Client: The target is an invasion associated locus B family protein from Alphaproteobacteria.

Target sequence: MGKLKKYFKITHILFVLVFLIPEAYATTSVQPQLKSKFGDWSVFTHSAGDRNICYIASTPIKQDPKDKNWTPNFFISRIDKNYNQPSLNIGYKLKDGTSISVKILNSTFALTSNEVGTNAWLMTEDEEKKLIEAMKKGYQMIIKGTSEFGTNTTDHYSLKGVIRSLQELDSVCSIS

Starting minibinder sequence: MELTEEEEIARAILAMLSDEIFEALEAWEDGDNLTPEERERIRNLLRELFSAYFEVPLWLRSQ

Folding the sequences together gives this model.
Amino acid sequence: MGKLKKYFKITHILFVLVFLIPEAYATTSVQPQLKSKFGDWSVFTHSAGDRNICYIASTPIKQDPKDKNWTPNFFISRIDKNYNQPSLNIGYKLKDGTSISVKILNSTFALTSNEVGTNAWLMTEDEEKKLIEAMKKGYQMIIKGTSEFGTNTTDHYSLKGVIRSLQELDSVCSIS
Amino acid sequence: MELTEEEEIARAILAMLSDEIFEALEAWEDGDNLTPEERERIRNLLRELFSAYFEVPLWLRSQ
């Protein structure tokens, strides 16, 4: 009962989709599998027949402020051999009119949230490629945002293993 | 393992989202035959579908 708010997006999808699909999609292979972990980055696959959904993900090694709780995740989804799509769930609803800052070495990127305010992306494929190239060159990724209640957060991600994890995506998600 | 009703519903949503992702990926593979507008629509769709997929409870994604 008390978990309905944190599943609000899922519940909304449930309300629309549950009416249409009672049990037809209950299969043994629907959940993602942890394939491997390299440093601080994990590789996941979700296989159905000859098709694969593949992504890598990480969580922060350090977060500020210490007296608040949020559970962010950074993902890079394999779309094709030449396109990986980075995305962020920052773990809270952003303050309206603000963007999320991602900094790696001397590069800074501004991510834009959706209407729900917990997910954020770069709007162009070119900026997405620039972010991934920066991630391959850097050691840390610093993500800053502002919650709807005005809390300024800083998430420190390690980039240790991100190159190897991206290479593993090419291996496990190759087109046959 | 015994699943709660919430977990069963989340698994059903995950399965439906994965099917939609597979269909969007197939549409993306037709890339050279897509107009720039169609390519952008599919890119935005993939972004939204993966975001929803990642919102499913972690215990389903990490098993």

Consultant: Every structure and every change in binding discussed here is a computational prediction, not a measurement.

Client: The first round changes the binder's alanine 15 to threonine and arginine 43 to lysine. What happens?

Consultant: The modelled interface deteriorates sharply, so the starting design remains the parent, the best design so far. In it, Ala15 rests on target Tyr25, while Arg43 lies against target Tyr83 and makes a backbone hydrogen bond to Gln85. The variant has no reliable placement, so its contacts cannot explain the loss.

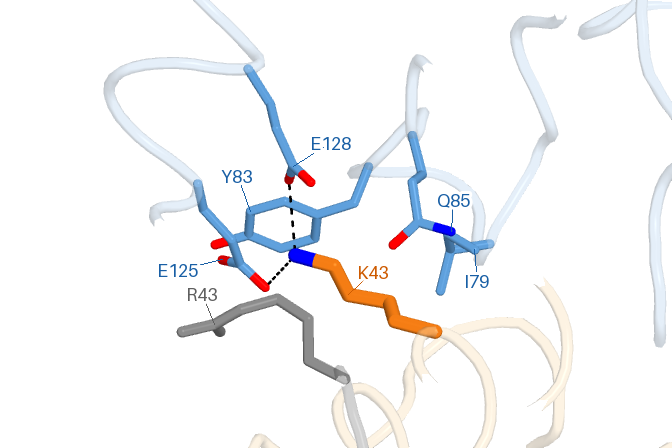
Arginine 43 to lysine, with the old side chain gray, the new one orange, and target residues including Tyr83 and Gln85 blue. The close-ups each come from a single predicted structure, whose polar contacts are dashed; the discussion ignores those that don't recur across predictions.

Client: What about phenylalanine 50 to valine, phenylalanine 54 to lysine and glutamate 55 to proline?

Consultant: They come out far behind in the prediction. Phe50 covers target Ile53, Ser77 and Ile79, a patch valine only grazes. In a shifted pose, Lys54 gains hydrogen bonds to target Ser77 and Ser87, but Pro55 loses those to Asn89, Thr118 and Asn119. Proline may also strain the second helix.

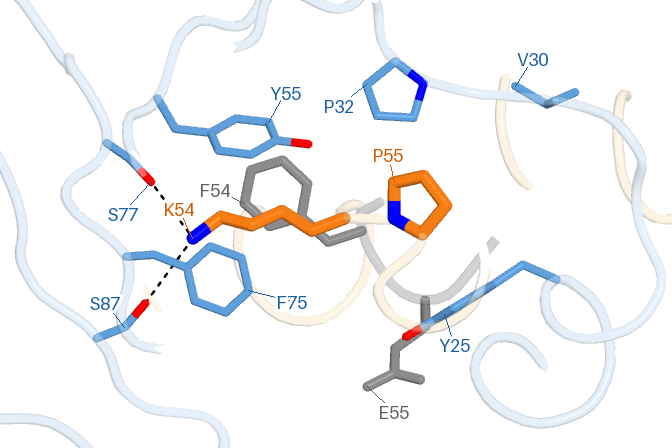
Phenylalanine 54 to lysine and glutamate 55 to proline near target Tyr25, Tyr55 and Phe75, with the old binder overlaid on the new pose.

Client: And isoleucine 9 to valine, leucine 14 to isoleucine and isoleucine 21 to tyrosine?

Consultant: This set is expected to reduce affinity. Binder position 9 loses target Leu14, position 14 moves from target Gln31 to Val30, and position 21 stays on target Ile53. The binder shifts, and its Phe50 and Tyr53 leave target Ile79 and Tyr55, which may outweigh the contacts gained.

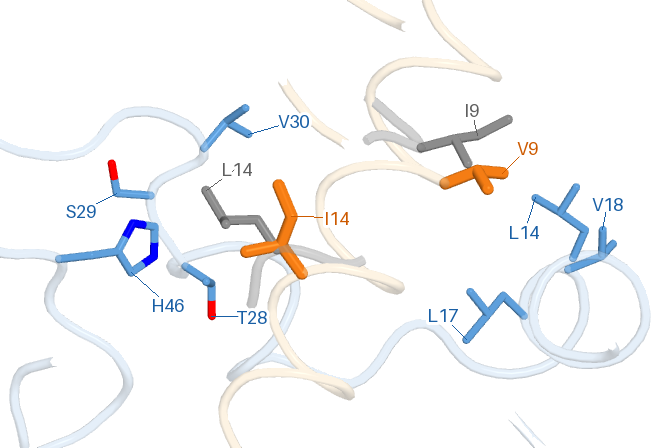
Leucine 14 to isoleucine and isoleucine 9 to valine, with target Leu14 and Val30.

Client: How does phenylalanine 50 to tryptophan do alone?

Consultant: The modelled interface improves, and this becomes the parent. Trp50 keeps target Ile53 and Ser77 and exchanges Ile79 for Tyr55. Its larger ring system probably covers these strands more fully. Binder Ser18 also gains contact with target His46, and binder Ser51 a backbone hydrogen bond to target Asn119.

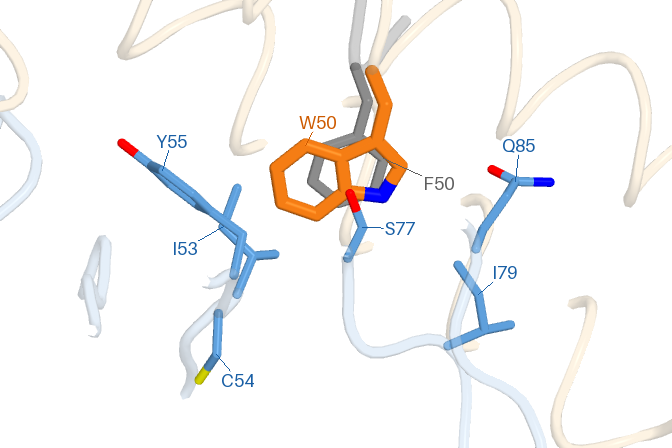
Phenylalanine 50 to tryptophan among target Ile53, Tyr55, Ser77 and Ile79.

Client: What follows from serine 18 to leucine with phenylalanine 22 to leucine?

Consultant: Predicted affinity falls steeply. Both first-helix leucines find partners, Leu18 adding target Val30 and Leu22 adding target Ala48 and Asn52. However, the binder moves and its Ser51 lets go of target Asn119, so extra packing on one helix may come at the other's expense.

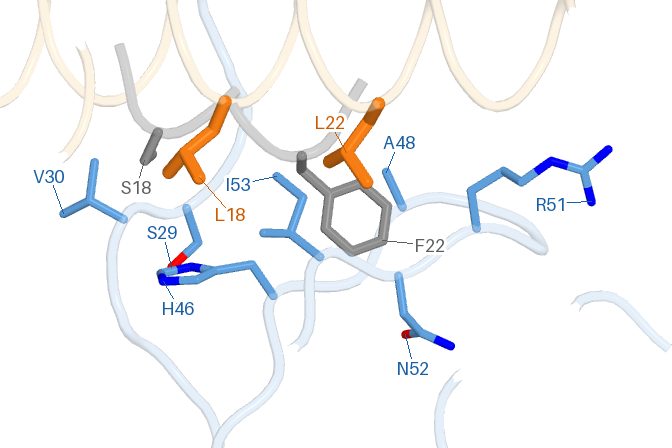
Phenylalanine 22 to leucine and serine 18 to leucine near target His46, Arg51 and Ile53, with the old binder overlaid on the new pose.

Client: And tryptophan 50 to phenylalanine with leucine 58 to asparagine?

Consultant: That pair falls behind the parent in the prediction. Phe50 trades target Tyr55 back for Ile79, and Asn58 loses the leucine's contact with target Asn73. This agrees with the earlier preference for tryptophan, though position 58 may contribute.

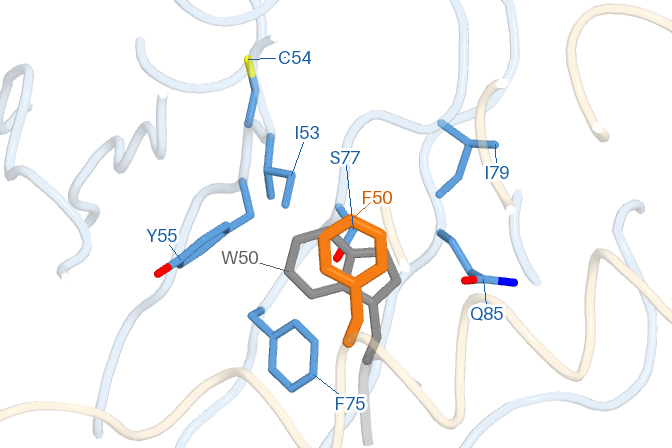
Tryptophan 50 to phenylalanine beside target Ile53, Tyr55 and Ile79.

Client: The next round has glutamate 20 to glutamine, phenylalanine 22 to valine and phenylalanine 54 to histidine.

Consultant: Together they are expected to enhance affinity, and all three carry forward. His54 still lies against target Tyr55 and Phe75, and its polar ring adds a hydrogen bond to Ser77. Val22 keeps target Arg51 but loses Ile53, while position 20 has no lasting contact either way. As the pose shifts, binder Arg43 gains a hydrogen bond to target Tyr83. The new bonds plausibly help, but no mutation is isolated.

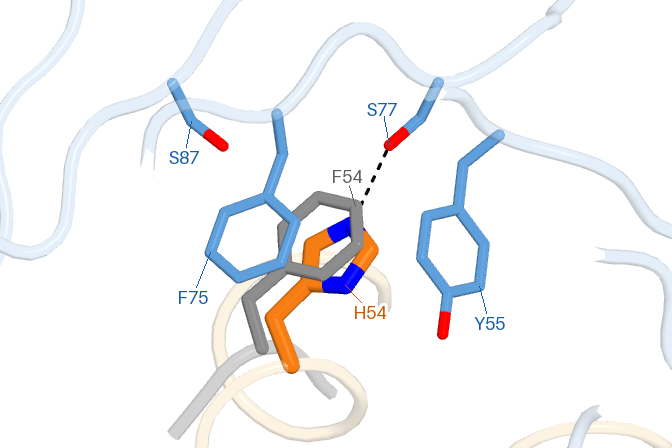
Phenylalanine 54 to histidine with target Tyr55, Phe75 and Ser77.

Client: What about methionine 1 to glycine and serine 51 to isoleucine?

Consultant: This variant comes out ahead in the prediction and becomes the parent. Ile51 gives up serine's hydrogen bond to target Asn119 and instead nestles against Ser87, Asn119 and Trp121. A larger nonpolar side chain may suit that aromatic neighbor. Position 1 stays off the target, making position 51 the likelier cause, though unproven.

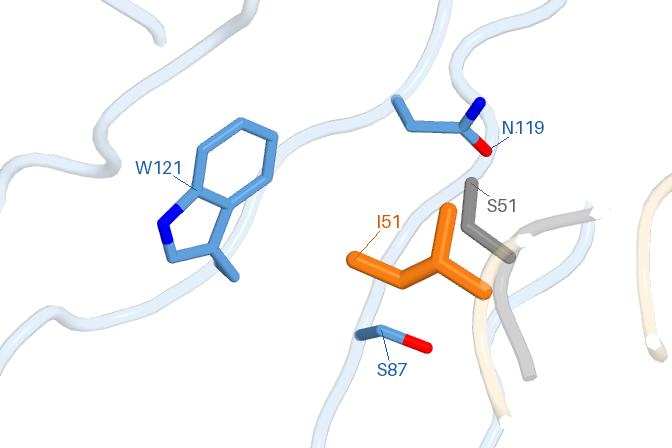
Serine 51 to isoleucine with target Ser87, Asn119 and Trp121.

Client: Then arginine 11 to lysine, isoleucine 13 to valine and alanine 15 to glycine?

Consultant: The prediction is essentially unchanged, and the parent stays. Lys11 touches target Val30 as arginine does, and binder positions 13 and 15 have no persistent partner before or after.

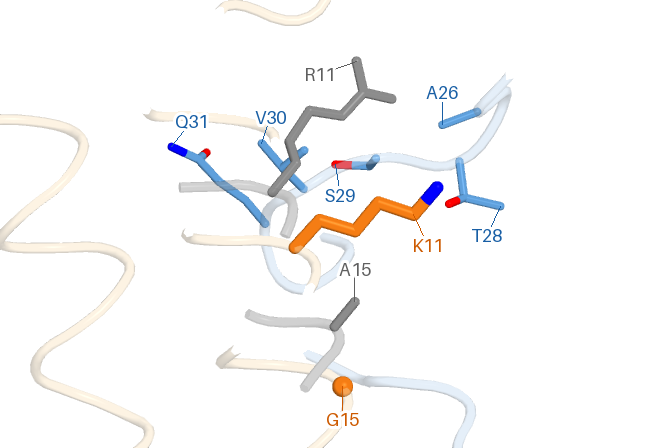
Arginine 11 to lysine and alanine 15 to glycine near target Thr28 and Val30.

Client: How about arginine 11 to valine with aspartate 19 to glutamine?

Consultant: The modelled interface deteriorates badly. Val11 retains target Val30, and Gln19 loses only a glancing touch on target Ala48, so local contacts explain little. The binder shifts, however, and its Ile51, Tyr53 and Leu58 part from target Ser87, Pro32 and Asn89 respectively.

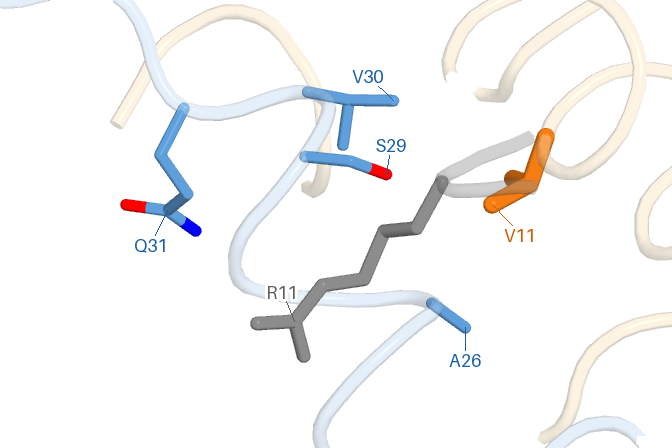
Arginine 11 to valine beside target Val30 and Gln31.

Client: What do leucine 46 to valine and leucine 58 to threonine do?

Consultant: They are expected to reduce affinity. Val46 still reaches target Ile79, but where Leu58 sits against target Asn73, Phe75 and Asn89, threonine merely brushes the asparagines. Both replacements are shorter and less favorable in helices, which may loosen the second helix's fit.

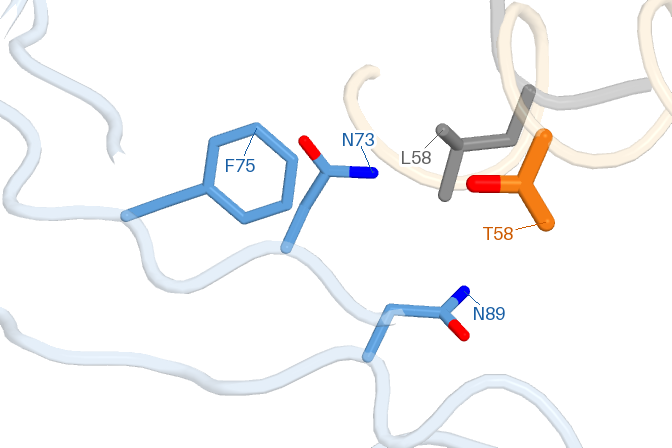
Leucine 58 to threonine with target Asn73, Phe75 and Asn89.

Client: And isoleucine 9 to threonine by itself?

Consultant: It draws level in the prediction and is not kept. Neither side chain holds a target contact in this pose. Binder Ile51 loses target Ser87, apparently at little cost.

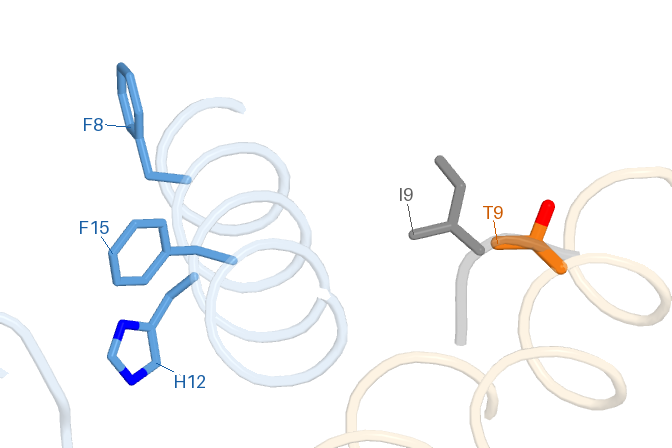
Isoleucine 9 to threonine with target Phe8, His12 and Phe15.

Client: Next come leucine 14 to asparagine, arginine 43 to valine and tyrosine 53 to leucine.

Consultant: Expected affinity drops greatly. The parent's Arg43 forms hydrogen bonds with target Tyr83, Gln85 and Met123, plus a salt bridge with Glu128. Short, uncharged valine loses this network and ends up by target Phe75, Ser87 and Asn119 in a changed pose. Leu53 loses target His46 and Tyr55, while Asn14 swaps target Gln31 for a bond to Val30's backbone. The blame cannot be divided among them.

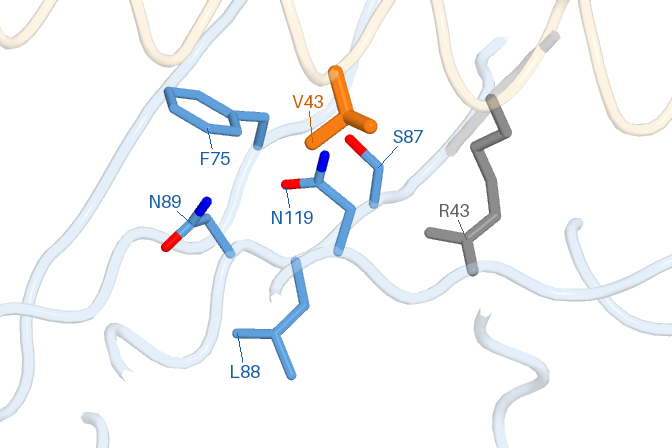
Arginine 43 to valine near target Phe75, Ser87 and Asn119, with the old binder overlaid on the new pose.

Client: What about tryptophan 50 to methionine and glutamate 55 to valine?

Consultant: The modelled interface deteriorates. Met50 keeps target Ile53 and Ser77 but misses Cys54 and Tyr55, and Val55 cannot replace glutamate's hydrogen bond to target Asn119. Losing either the broad ring or the polar group could matter.

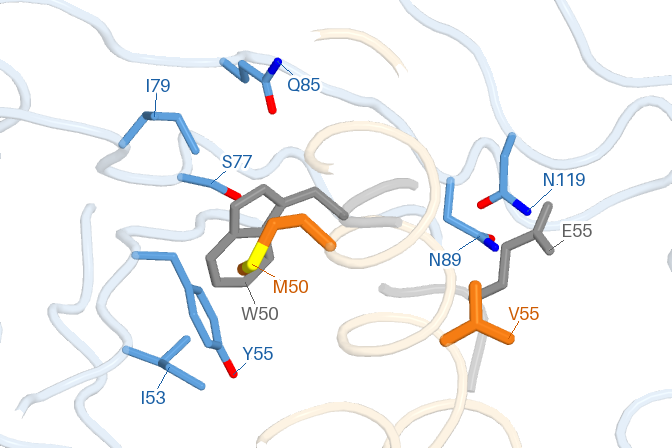
Tryptophan 50 to methionine and glutamate 55 to valine with target Ile53, Tyr55 and Asn119.

Client: And glutamate 5 to asparagine, isoleucine 9 to aspartate and arginine 39 to methionine?

Consultant: This round lands far behind in the prediction. Binder positions 5 and 9 have no stable contacts in the parent, whereas Arg39 forms a salt bridge with target Glu125 that methionine cannot make. That is only a possible cause, since the variant's placement is uncertain.

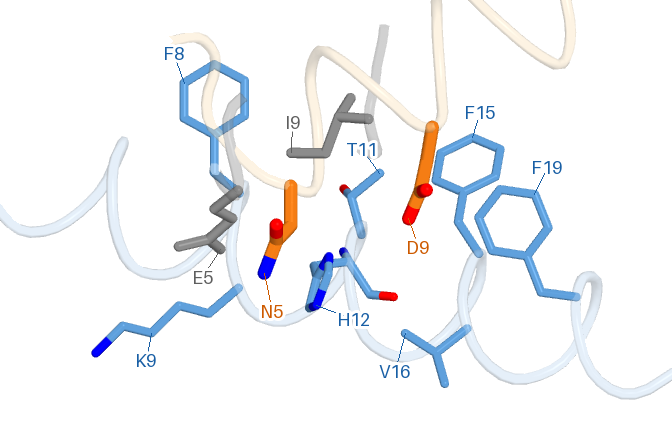
Glutamate 5 to asparagine and isoleucine 9 to aspartate near target Phe8, His12 and Phe15, with the variant overlaid on the parent's pose.

Client: How do aspartate 19 to leucine and histidine 54 to threonine fare?

Consultant: They are predicted to reduce affinity. Leu19 spreads over target Ala24, Tyr25, Thr28 and Ala48, but the pose shifts and Thr54 keeps only target Phe75, losing Tyr55 and the Ser77 bond. The added first-helix packing seems insufficient to compensate.

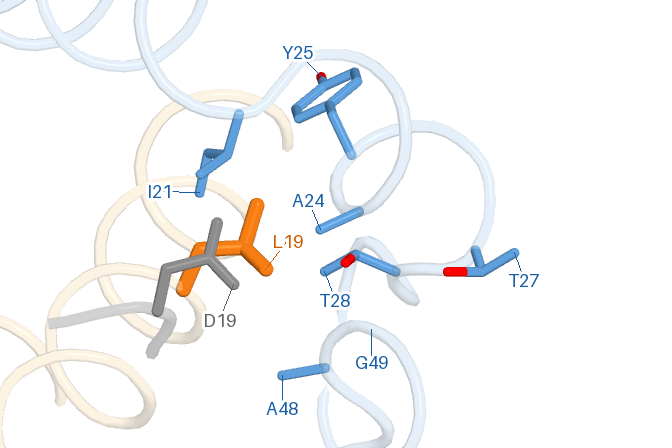
Aspartate 19 to leucine with target Ala24, Tyr25, Thr28 and Ala48.

Client: What does alanine 15 to tyrosine do?

Consultant: Predicted affinity holds about steady, so the parent stays. Unlike alanine, Tyr15 reaches target Tyr25 and Thr28, and binder Leu3 and Glu7 pick up target Val30. More contact with this region appears to add little.

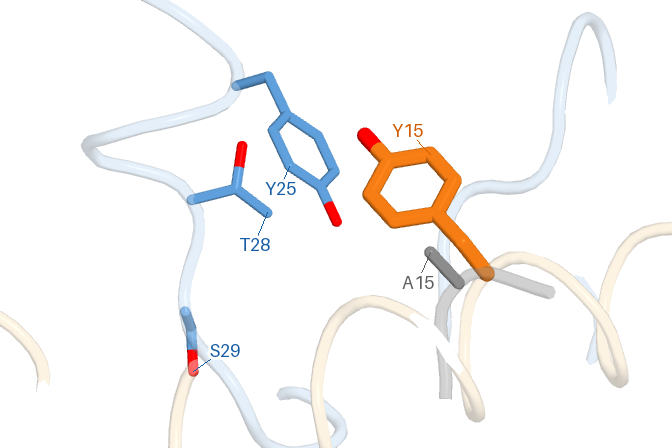
Alanine 15 to tyrosine beside target Tyr25 and Thr28.

Client: And isoleucine 13 to tryptophan, tryptophan 28 to isoleucine and histidine 54 to isoleucine?

Consultant: The modelled interface deteriorates severely, leaving no dependable pose to interpret. The parent's Ile13 has no regular partner, but Trp28 lies on target Ile79 and Tyr83 and hydrogen bonds to Asp80. Isoleucine side chains can supply neither that bond nor the one from His54 to target Ser77, which may contribute.

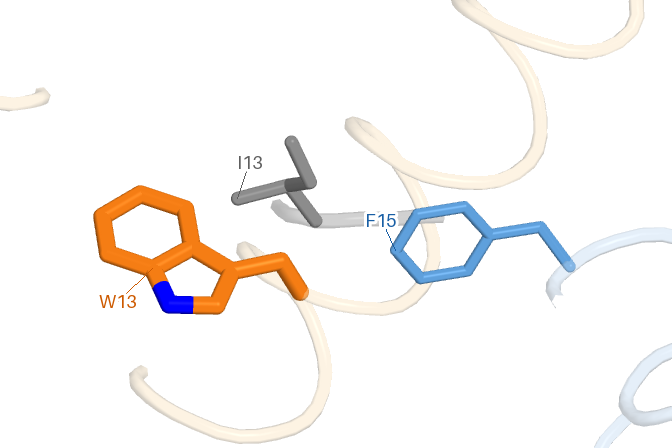
Isoleucine 13 to tryptophan near target Phe15, with the variant overlaid on the parent's pose.

Client: What about glutamate 29 to tryptophan, arginine 47 to asparagine and isoleucine 51 to leucine?

Consultant: They trail far behind in the prediction. In the parent, Glu29 forms a salt bridge with target Arg51, Arg47 makes a backbone hydrogen bond to target Gln85, and both Arg47 and Ile51 lean on target Trp121. Lost charge and altered shape could both matter, but the variant cannot be placed reliably enough to tell.

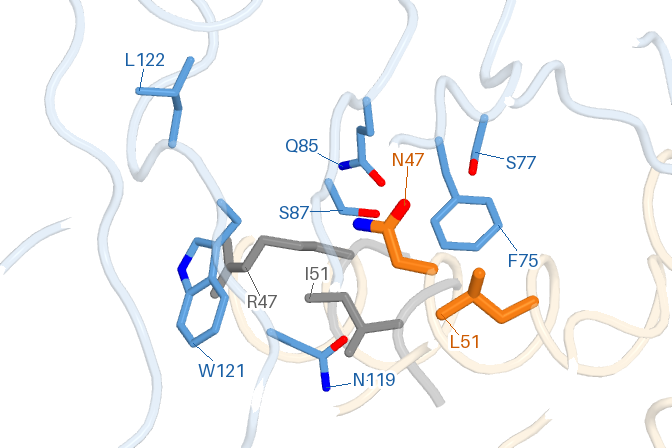
Arginine 47 to asparagine and isoleucine 51 to leucine near target Gln85 and Trp121, with the variant overlaid on the parent's pose.

Client: Which design is best overall?

Consultant: The parent from round eight, which is far ahead of the start in the prediction. It carries methionine 1 to glycine, glutamate 20 to glutamine, phenylalanine 22 to valine, phenylalanine 50 to tryptophan, serine 51 to isoleucine and phenylalanine 54 to histidine.

Its sequence: GELTEEEEIARAILAMLSDQIVEALEAWEDGDNLTPEERERIRNLLRELWIAYHEVPLWLRSQ

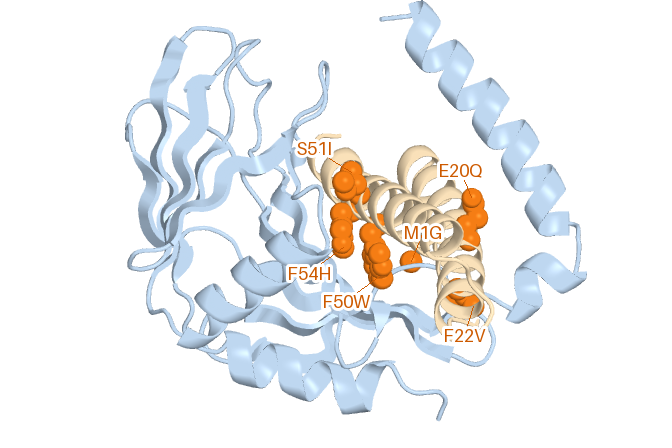
The whole final complex, with the target pale blue, the binder pale orange, and side chains that differ from the start as orange spheres.

Client: So what does this target want from a binder?

Consultant: The predictions favor a second helix fitted closely to the target's strands. The clearest preference is tryptophan at binder position 50, over target Ile53, Tyr55 and Ser77. Combined mutations suggest nonpolar isoleucine at 51 beside target Trp121, and a hydrogen-bonding ring at 54 near target Phe75 and Ser77.

With the same caution, they favor keeping the binder's Trp28 and Tyr53 for aromatic packing and hydrogen bonds, Leu46, Arg47 and Leu58 for reach, and Glu55 for target Asn119. Binder Glu29, Arg39 and Arg43 supply charges opposite to target Arg51, Glu125 and Glu128. The predictions discourage shrinking these side chains or removing their charges. Binder positions 9, 11, 13 and 15 tolerate some substitutions, but added first-helix packing brings no predicted gain, and accompanies losses when the second helix gives up contacts.